The target is a STAS domain-containing protein from Stutzerimonas.

Target sequence: MSEVNKRTCVPLEGPLTIYTAADSKAALLPLIQPELELEFDLTLVDEVDCAGLQLLILAGREAKRLGGQLILTHHSPAVIAALELSGLGSVLGNPSANGQLAGEAS

Starting nanobody, numbered sequentially along the chain: QVQLQESGGGLVQAGGSLRLSCAASGNTFSIKAMGWYRQAPGKEREFVAAITRGGFRAYADSVKGRFTISRDNAKNTVYLQMNSLKPEDTAVYYCASTGFEYWGQGTQVTVSS

A model of the two together, with the target as the first chain:
Amino acid sequence: MSEVNKRTCVPLEGPLTIYTAADSKAALLPLIQPELELEFDLTLVDEVDCAGLQLLILAGREAKRLGGQLILTHHSPAVIAALELSGLGSVLGNPSANGQLAGEAS
Amino acid sequence: QVQLQESGGGLVQAGGSLRLSCAASGNTFSIKAMGWYRQAPGKEREFVAAITRGGFRAYADSVKGRFTISRDNAKNTVYLQMNSLKPEDTAVYYCASTGFEYWGQGTQVTVSS
Repeated sequence: MSEVNKRTCVPLEGPLTIYTAADSKAALLPLIQPELELEFDLTLVDEVDCAGLQLLILAGREAKRLGGQLILTHHSPAVIAALELSGLGSVLGNPSANGQLAGEAS
Repeated sequence: QVQLQESGGGLVQAGGSLRLSCAASGNTFSIKAMGWYRQAPGKEREFVAAITRGGFRAYADSVKGRFTISRDNAKNTVYLQMNSLKPEDTAVYYCASTGFEYWGQGTQVTVSS
């Protein structure tokens, strides 16, 4: 249980790609609030490309700018593969074969 | 300029289901995402769910596994299927669009125990 009263978990579903990134930004950016610990549960994110990863990076930077943070959890195999191919694992947290790594990178 | 019209609210017993609809009209080409917020009396409006034109979805954790958002792009309509309803789901449910610039009038959902 987190001590931060502003912790929110948001399960995500579906594709996070160049074709959906602008629309996904419109859906996700308003969820980022001042001093909020926002968790995106990636279990059901079944397609992702570099544009999708860049959106997650931007969301993380916006959360930090507002004094909070973005936590990514339950990286799906698609997300793990995209992070490995893109080299963005260090920016978004280092994934593991079990998909637990990024959620604990604080 | 977009107008949003909610429907489907009502009174239901705990454990029951309701399906909310939100029809968008006007300049609907500009709509990138649609979703639902809710507000109980004396409480702040809280996020419930959102969906994009391409089917990407986000949910509040309090409703995951119980609520499903879906979209009919041909009708510019989103739906919120609400199952296993609890008294704490009682609220006015508002439809919102495009970074939440446009809001509907709201539809009341009341869940009795």

All structures and changes in binding described here are computed predictions, and none has been confirmed by measurement.

## Mutant 1: R57L

Arg57, in the binder's CDR2, packs against target Glu13, and their backbones share a hydrogen bond. I'd call R57L a predicted loser for binding compared with the parent, the best design so far. The mutant has no reliable pose, so its contacts are unknown. Leucine can still supply the backbone bond, which suggests that the long, positive side chain matters beside this glutamate.

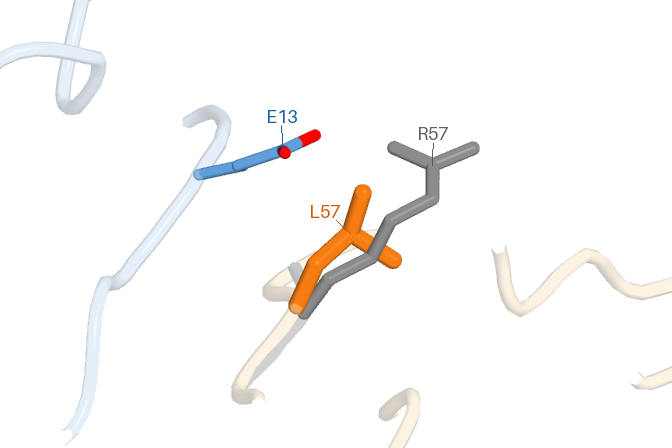
R57L overlaid on the parent's pose near target Glu13, with the old side chain gray, the new one orange and target residues blue. Throughout, dashed lines are the polar contacts of just the one model drawn; the text follows the consensus of the predictions, so the two can differ.

## Mutant 2: R53T

Arg53 in CDR2 forms a salt bridge with Asp23 on a target helix. R53T makes predicted binding weaker. The complex cannot be modelled with confidence, but short, neutral threonine has no way to replace that charge pair.

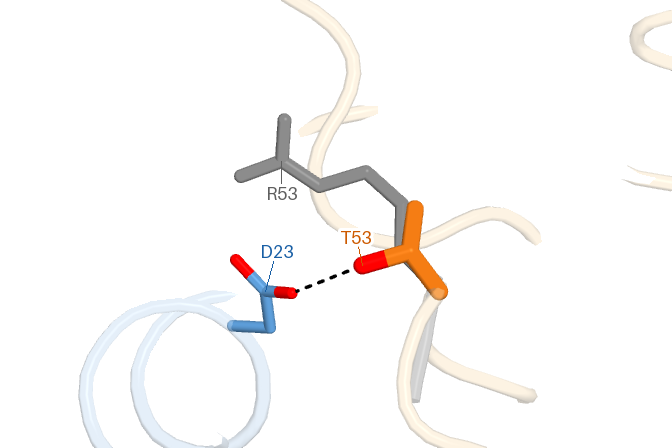
R53T beside target Asp23.

## Mutant 3: R57V

This replacement returns to Arg57, the binder's partner for target Glu13. Following R57V, the complex shows impaired binding in the prediction. Its geometry is uncertain. Valine usually suits extended backbones, yet it fares as leucine does, again suggesting that a hydrophobic side chain is a poor neighbour for Glu13.

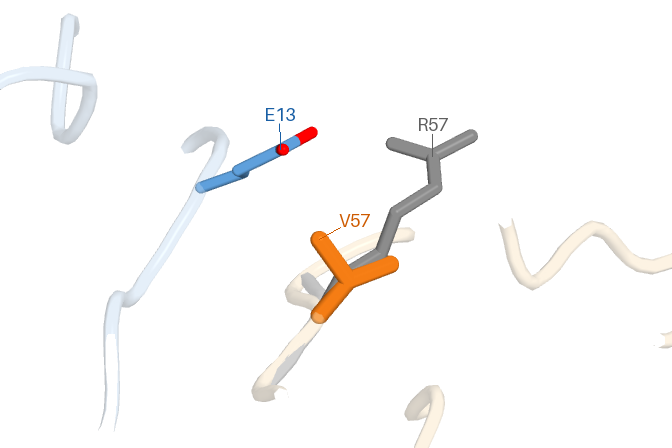
R57V overlaid on the parent's pose at target Glu13.

## Mutant 4: F56N

Phe56 in CDR2 nestles among target Leu12, Leu16, Ser24 and Leu28. I'd call F56N a loser for predicted binding. No dependable pose emerges. Smaller, polar asparagine probably cannot cover this leucine-rich patch as an aromatic ring does.

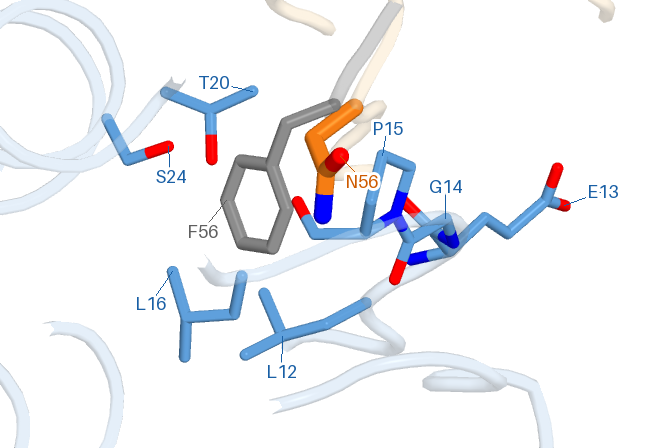
F56N overlaid on the parent's pose, with target Leu12, Leu16, Ser24 and their neighbours.

## Mutant 5: K32Y+G99R

Lys32 in CDR1 rests against target Asp23 and Ala26, while Gly99 in CDR3 only grazes Ala26 and Pro30. K32Y+G99R makes computed binding weaker. Neither new side chain can be placed reliably, and this mutant alone cannot show which replacement is responsible.

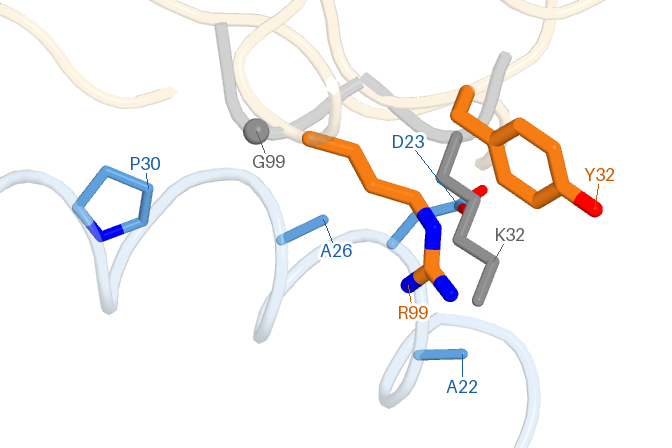
K32Y+G99R with target Ala22, Asp23, Ala26 and Pro30.

## Mutant 6: K32Y

Here the binder's Lys32, which touches target Asp23 and Ala26, is replaced on its own. Following K32Y, the complex is predicted to show impaired binding. The pose remains unresolved, but flexible, positive lysine plausibly suits Asp23 better than a bulky ring does. K32Y could therefore explain the previous result, leaving the effect of G99R unknown.

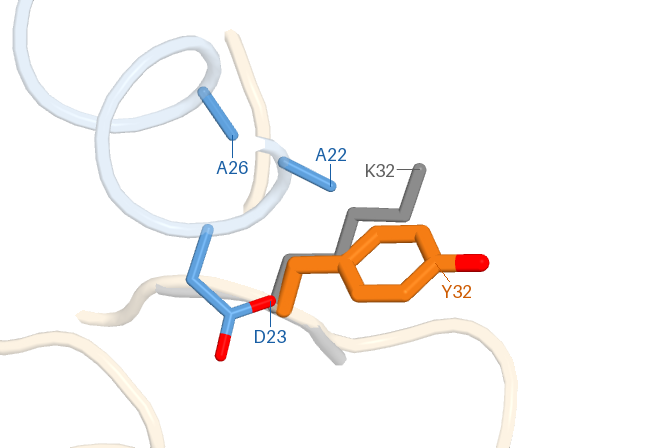
K32Y with target Ala22, Asp23 and Ala26.

## Mutant 7: T52K

Thr52 in CDR2 packs against target Asp23. I'd call T52K an expected loser for binding. The model offers no trustworthy contacts. A lysine near an aspartate looks attractive, but it may be too long for this spot, or redundant where binder Lys32 and Arg53 already attend to Asp23.

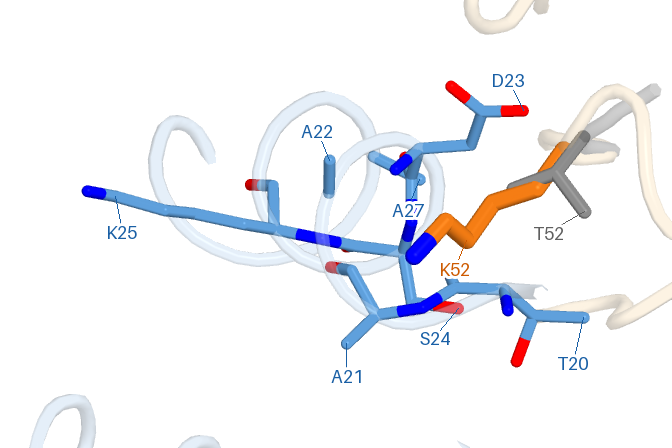
T52K overlaid on the parent's pose, with target Thr20, Asp23, Ser24 and nearby residues.

## Mutant 8: G99E

The binder's Gly99 makes only glancing contact with target Ala26 and Pro30. G99E makes predicted binding stronger, and this mutant becomes the parent. Glu99 now packs against Ala26. No salt bridge appears for it, so the benefit may come from its methylene groups covering the helix, or from a less flexible CDR3.

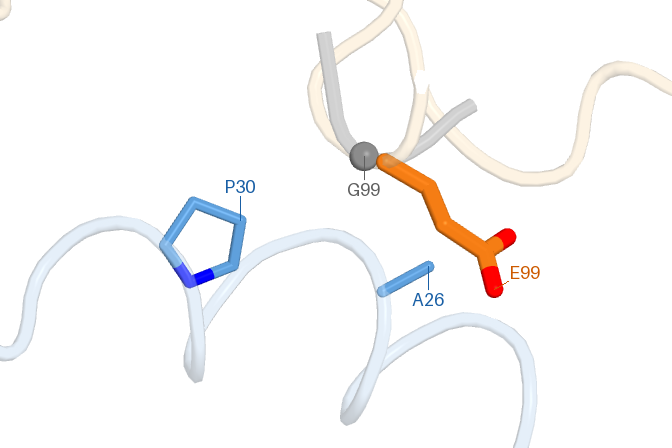
G99E beside target Ala26 and Pro30.

## Mutant 9: F56S

In the new parent, Phe56 touches target Glu13 and Gly14 as well as Leu12, Leu16, Ser24 and Leu28. Following F56S, the complex shows severely impaired binding in the prediction. No clear pose is found. Like asparagine, serine presumably leaves the hydrophobic patch poorly filled.

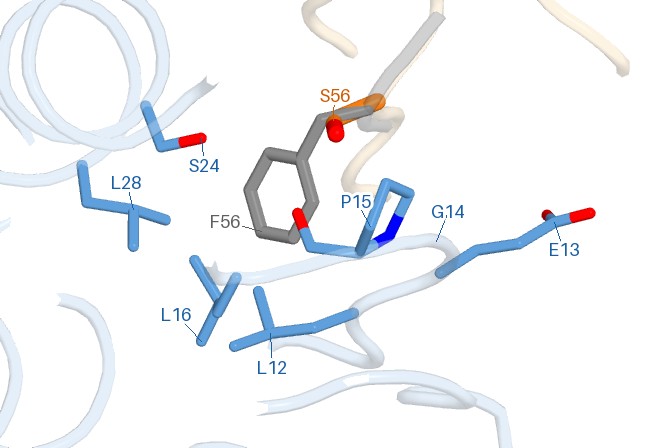
F56S overlaid on the parent's pose, with target Leu12, Leu16, Ser24, Leu28 and their neighbours.

## Mutant 10: E99F

The binder's newly acquired Glu99 lies against target Ala26. I'd call E99F a predicted loser for binding, by a wide margin. With the pose in doubt the cause is unclear, but added bulk is evidently not enough. A rigid ring may fit badly where glutamate can bend and turn its charged tip toward water.

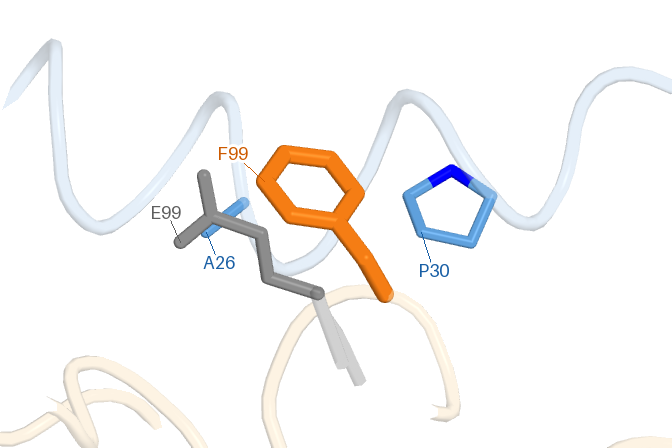
E99F overlaid on the parent's pose near target Ala26 and Pro30.

## Mutant 11: A33Y+A58P

Ala33 in CDR1 sits against target Ala26 and Ala27, and Ala58 in CDR2 lightly brushes Val10, Pro11, Leu12 and Leu28. A33Y+A58P makes computed binding much weaker. The binder cannot be positioned with confidence. Tyrosine could crowd the helix, and proline could distort the backbone between binder residues 57 and 59, both hydrogen-bonded to the target. Their effects cannot be separated.

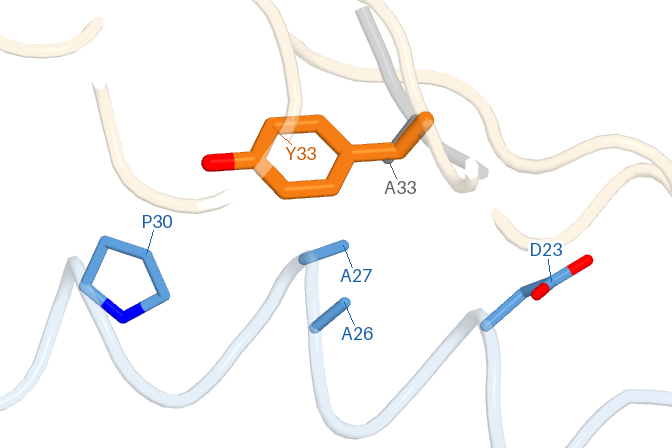
A33Y with target Asp23, Ala26, Ala27 and Pro30.

## Mutant 12: F56V+R57E

Binder Phe56 covers the target's leucine patch, and Arg57 pairs with target Glu13. Following F56V+R57E, the complex is predicted to show greatly impaired binding. Its arrangement is uncertain. Valine may be too small despite being hydrophobic, and glutamate may repel Glu13. Both ideas fit the earlier mutants, but neither is tested alone here.

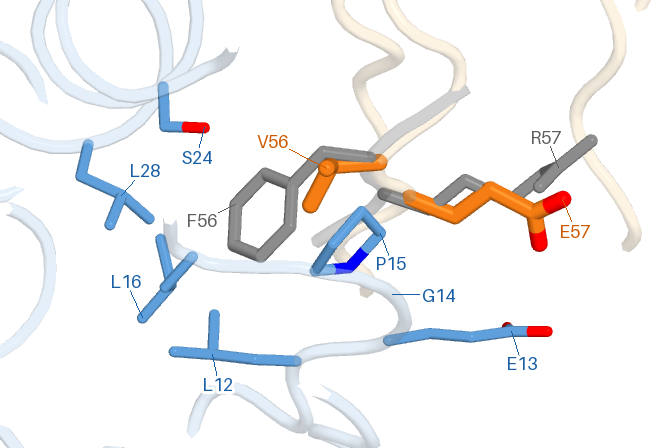
F56V+R57E overlaid on the parent's pose, with target Leu12, Glu13, Leu16, Leu28 and their neighbours.

## Mutant 13: T52I

The binder's Thr52 has target Asp23 as its packing partner. I'd call T52I a winner for predicted binding, and it joins G99E in the parent. Ile52 reaches Thr20 and Ser24 as well as Asp23, although Phe56 loses touch with Glu13 and Gly14. Isoleucine keeps threonine's branched shape and adds nonpolar surface, so it probably fills this space without lysine's length and charge.

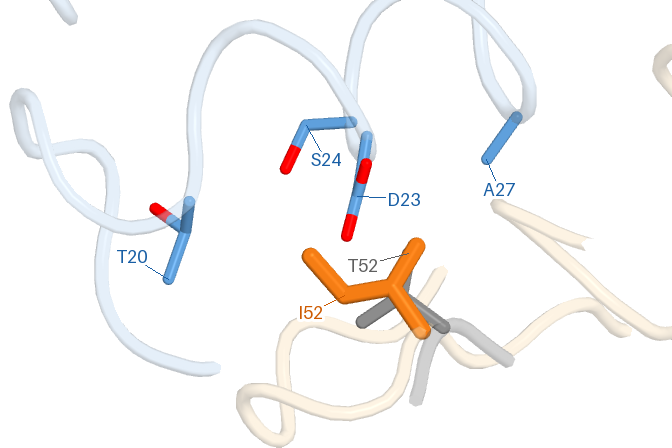
T52I with target Thr20, Asp23, Ser24 and Ala27.

## Mutant 14: Y59S

Tyr59 in CDR2 shares a backbone-to-backbone hydrogen bond with Pro11 on a target strand. Y59S makes modelled binding stronger and is carried forward. Ser59 keeps the same bond, so the ring appears dispensable. The contacts do not explain the gain.

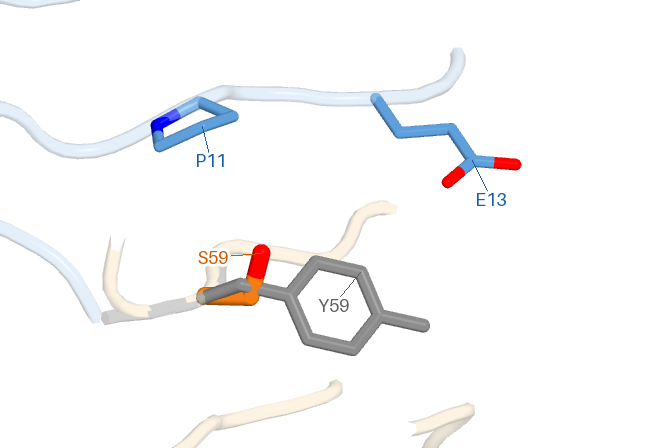
Y59S beside target Pro11 and Glu13.

## Mutant 15: R57K+F100G

In this parent, Arg57 has a salt bridge to target Glu13 in addition to its packing and backbone bond. Phe100 in CDR3, which initially touched target Pro30, no longer has a stable contact. Following R57K+F100G, the complex shows improved binding in the prediction, and both replacements enter the parent.

Lys57 keeps the backbone bond and packing but not the salt bridge. Gly100 has no lasting contact, while binder Thr98 now packs against target Ala27. Lysine preserves length and positive charge, and glycine may let CDR3 settle closer to the helix, but neither can be credited alone.

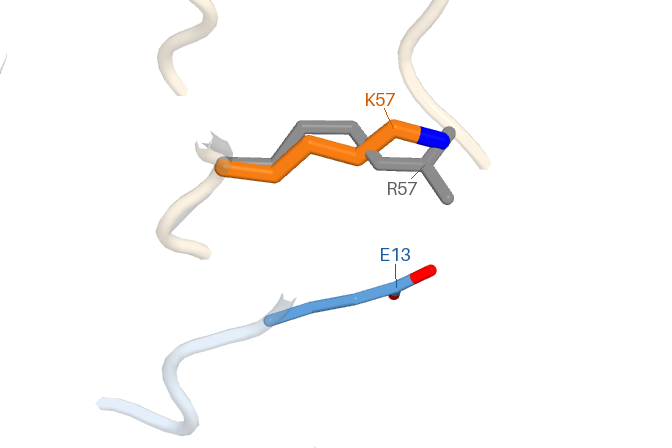
R57K beside target Glu13.

## Mutant 16: S59K

The binder's Ser59 holds target Pro11 through a backbone hydrogen bond. I'd call S59K about neutral for predicted binding, so the parent keeps serine. Lys59 retains the bond and adds packing against Pro11, and Lys57 gains a salt bridge with Glu13. Extra contacts, then, do not guarantee a better design.

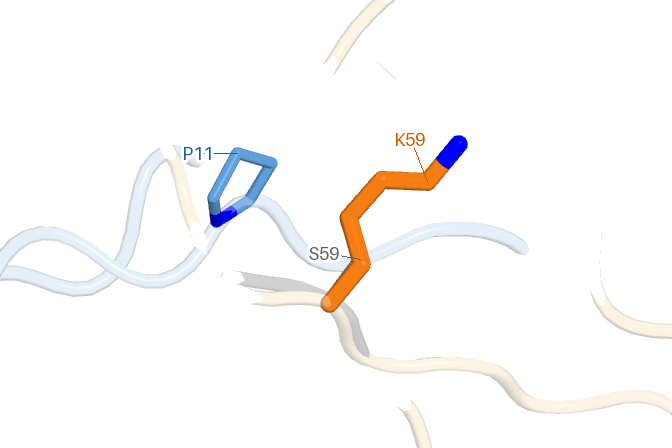
S59K beside target Pro11.

## What the target wants

The best design is mutant 15, carrying T52I+R57K+Y59S+G99E+F100G. Its predicted binding is far better than that of the starting nanobody, and its interface is modelled with confidence.

Final sequence: QVQLQESGGGLVQAGGSLRLSCAASGNTFSIKAMGWYRQAPGKEREFVAAIIRGGFKASADSVKGRFTISRDNAKNTVYLQMNSLKPEDTAVYYCASTEGEYWGQGTQVTVSS

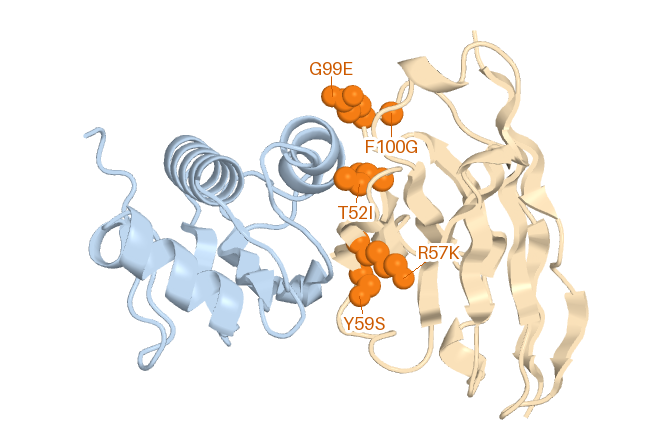
The final complex, with the target pale blue, the binder pale orange and side chains that differ from the start as orange spheres.

Along the target's strand, the predictions favor backbone pairing: binder Lys57 with Glu13, Ser59 with Pro11, and Asp61 with Cys9. Framework Lys64 adds packing on Pro11 and a salt bridge to Asp41. Position 57 appears to need a long, positive side chain, while serine or lysine serves at 59. Beside the strand, the patch formed by target Leu12, Leu16 and Leu28 favors the large hydrophobic ring of Phe56.

Along the helix, the predictions favor branched, nonpolar Ile52 against target Thr20 and Asp23, Lys32 against Asp23 and Ala26, and flexible Glu99 against Ala26. Binder Ala33 and Thr98 also meet Ala26 and Ala27, with Thr98 hydrogen-bonding to the Ala26 backbone, and framework Phe47 covers target Leu31. Arginine is preferred to threonine at 53, although its salt bridge is not seen in the final model. Position 100 does not appear to need a ring.

The predictions argue against small or polar residues at binder position 56, aliphatic ones at 57, lysine at 52, and aromatic rings at 32 or 99. Tyr33, Pro58 and Glu57 also warrant caution, though each was tried only alongside another replacement.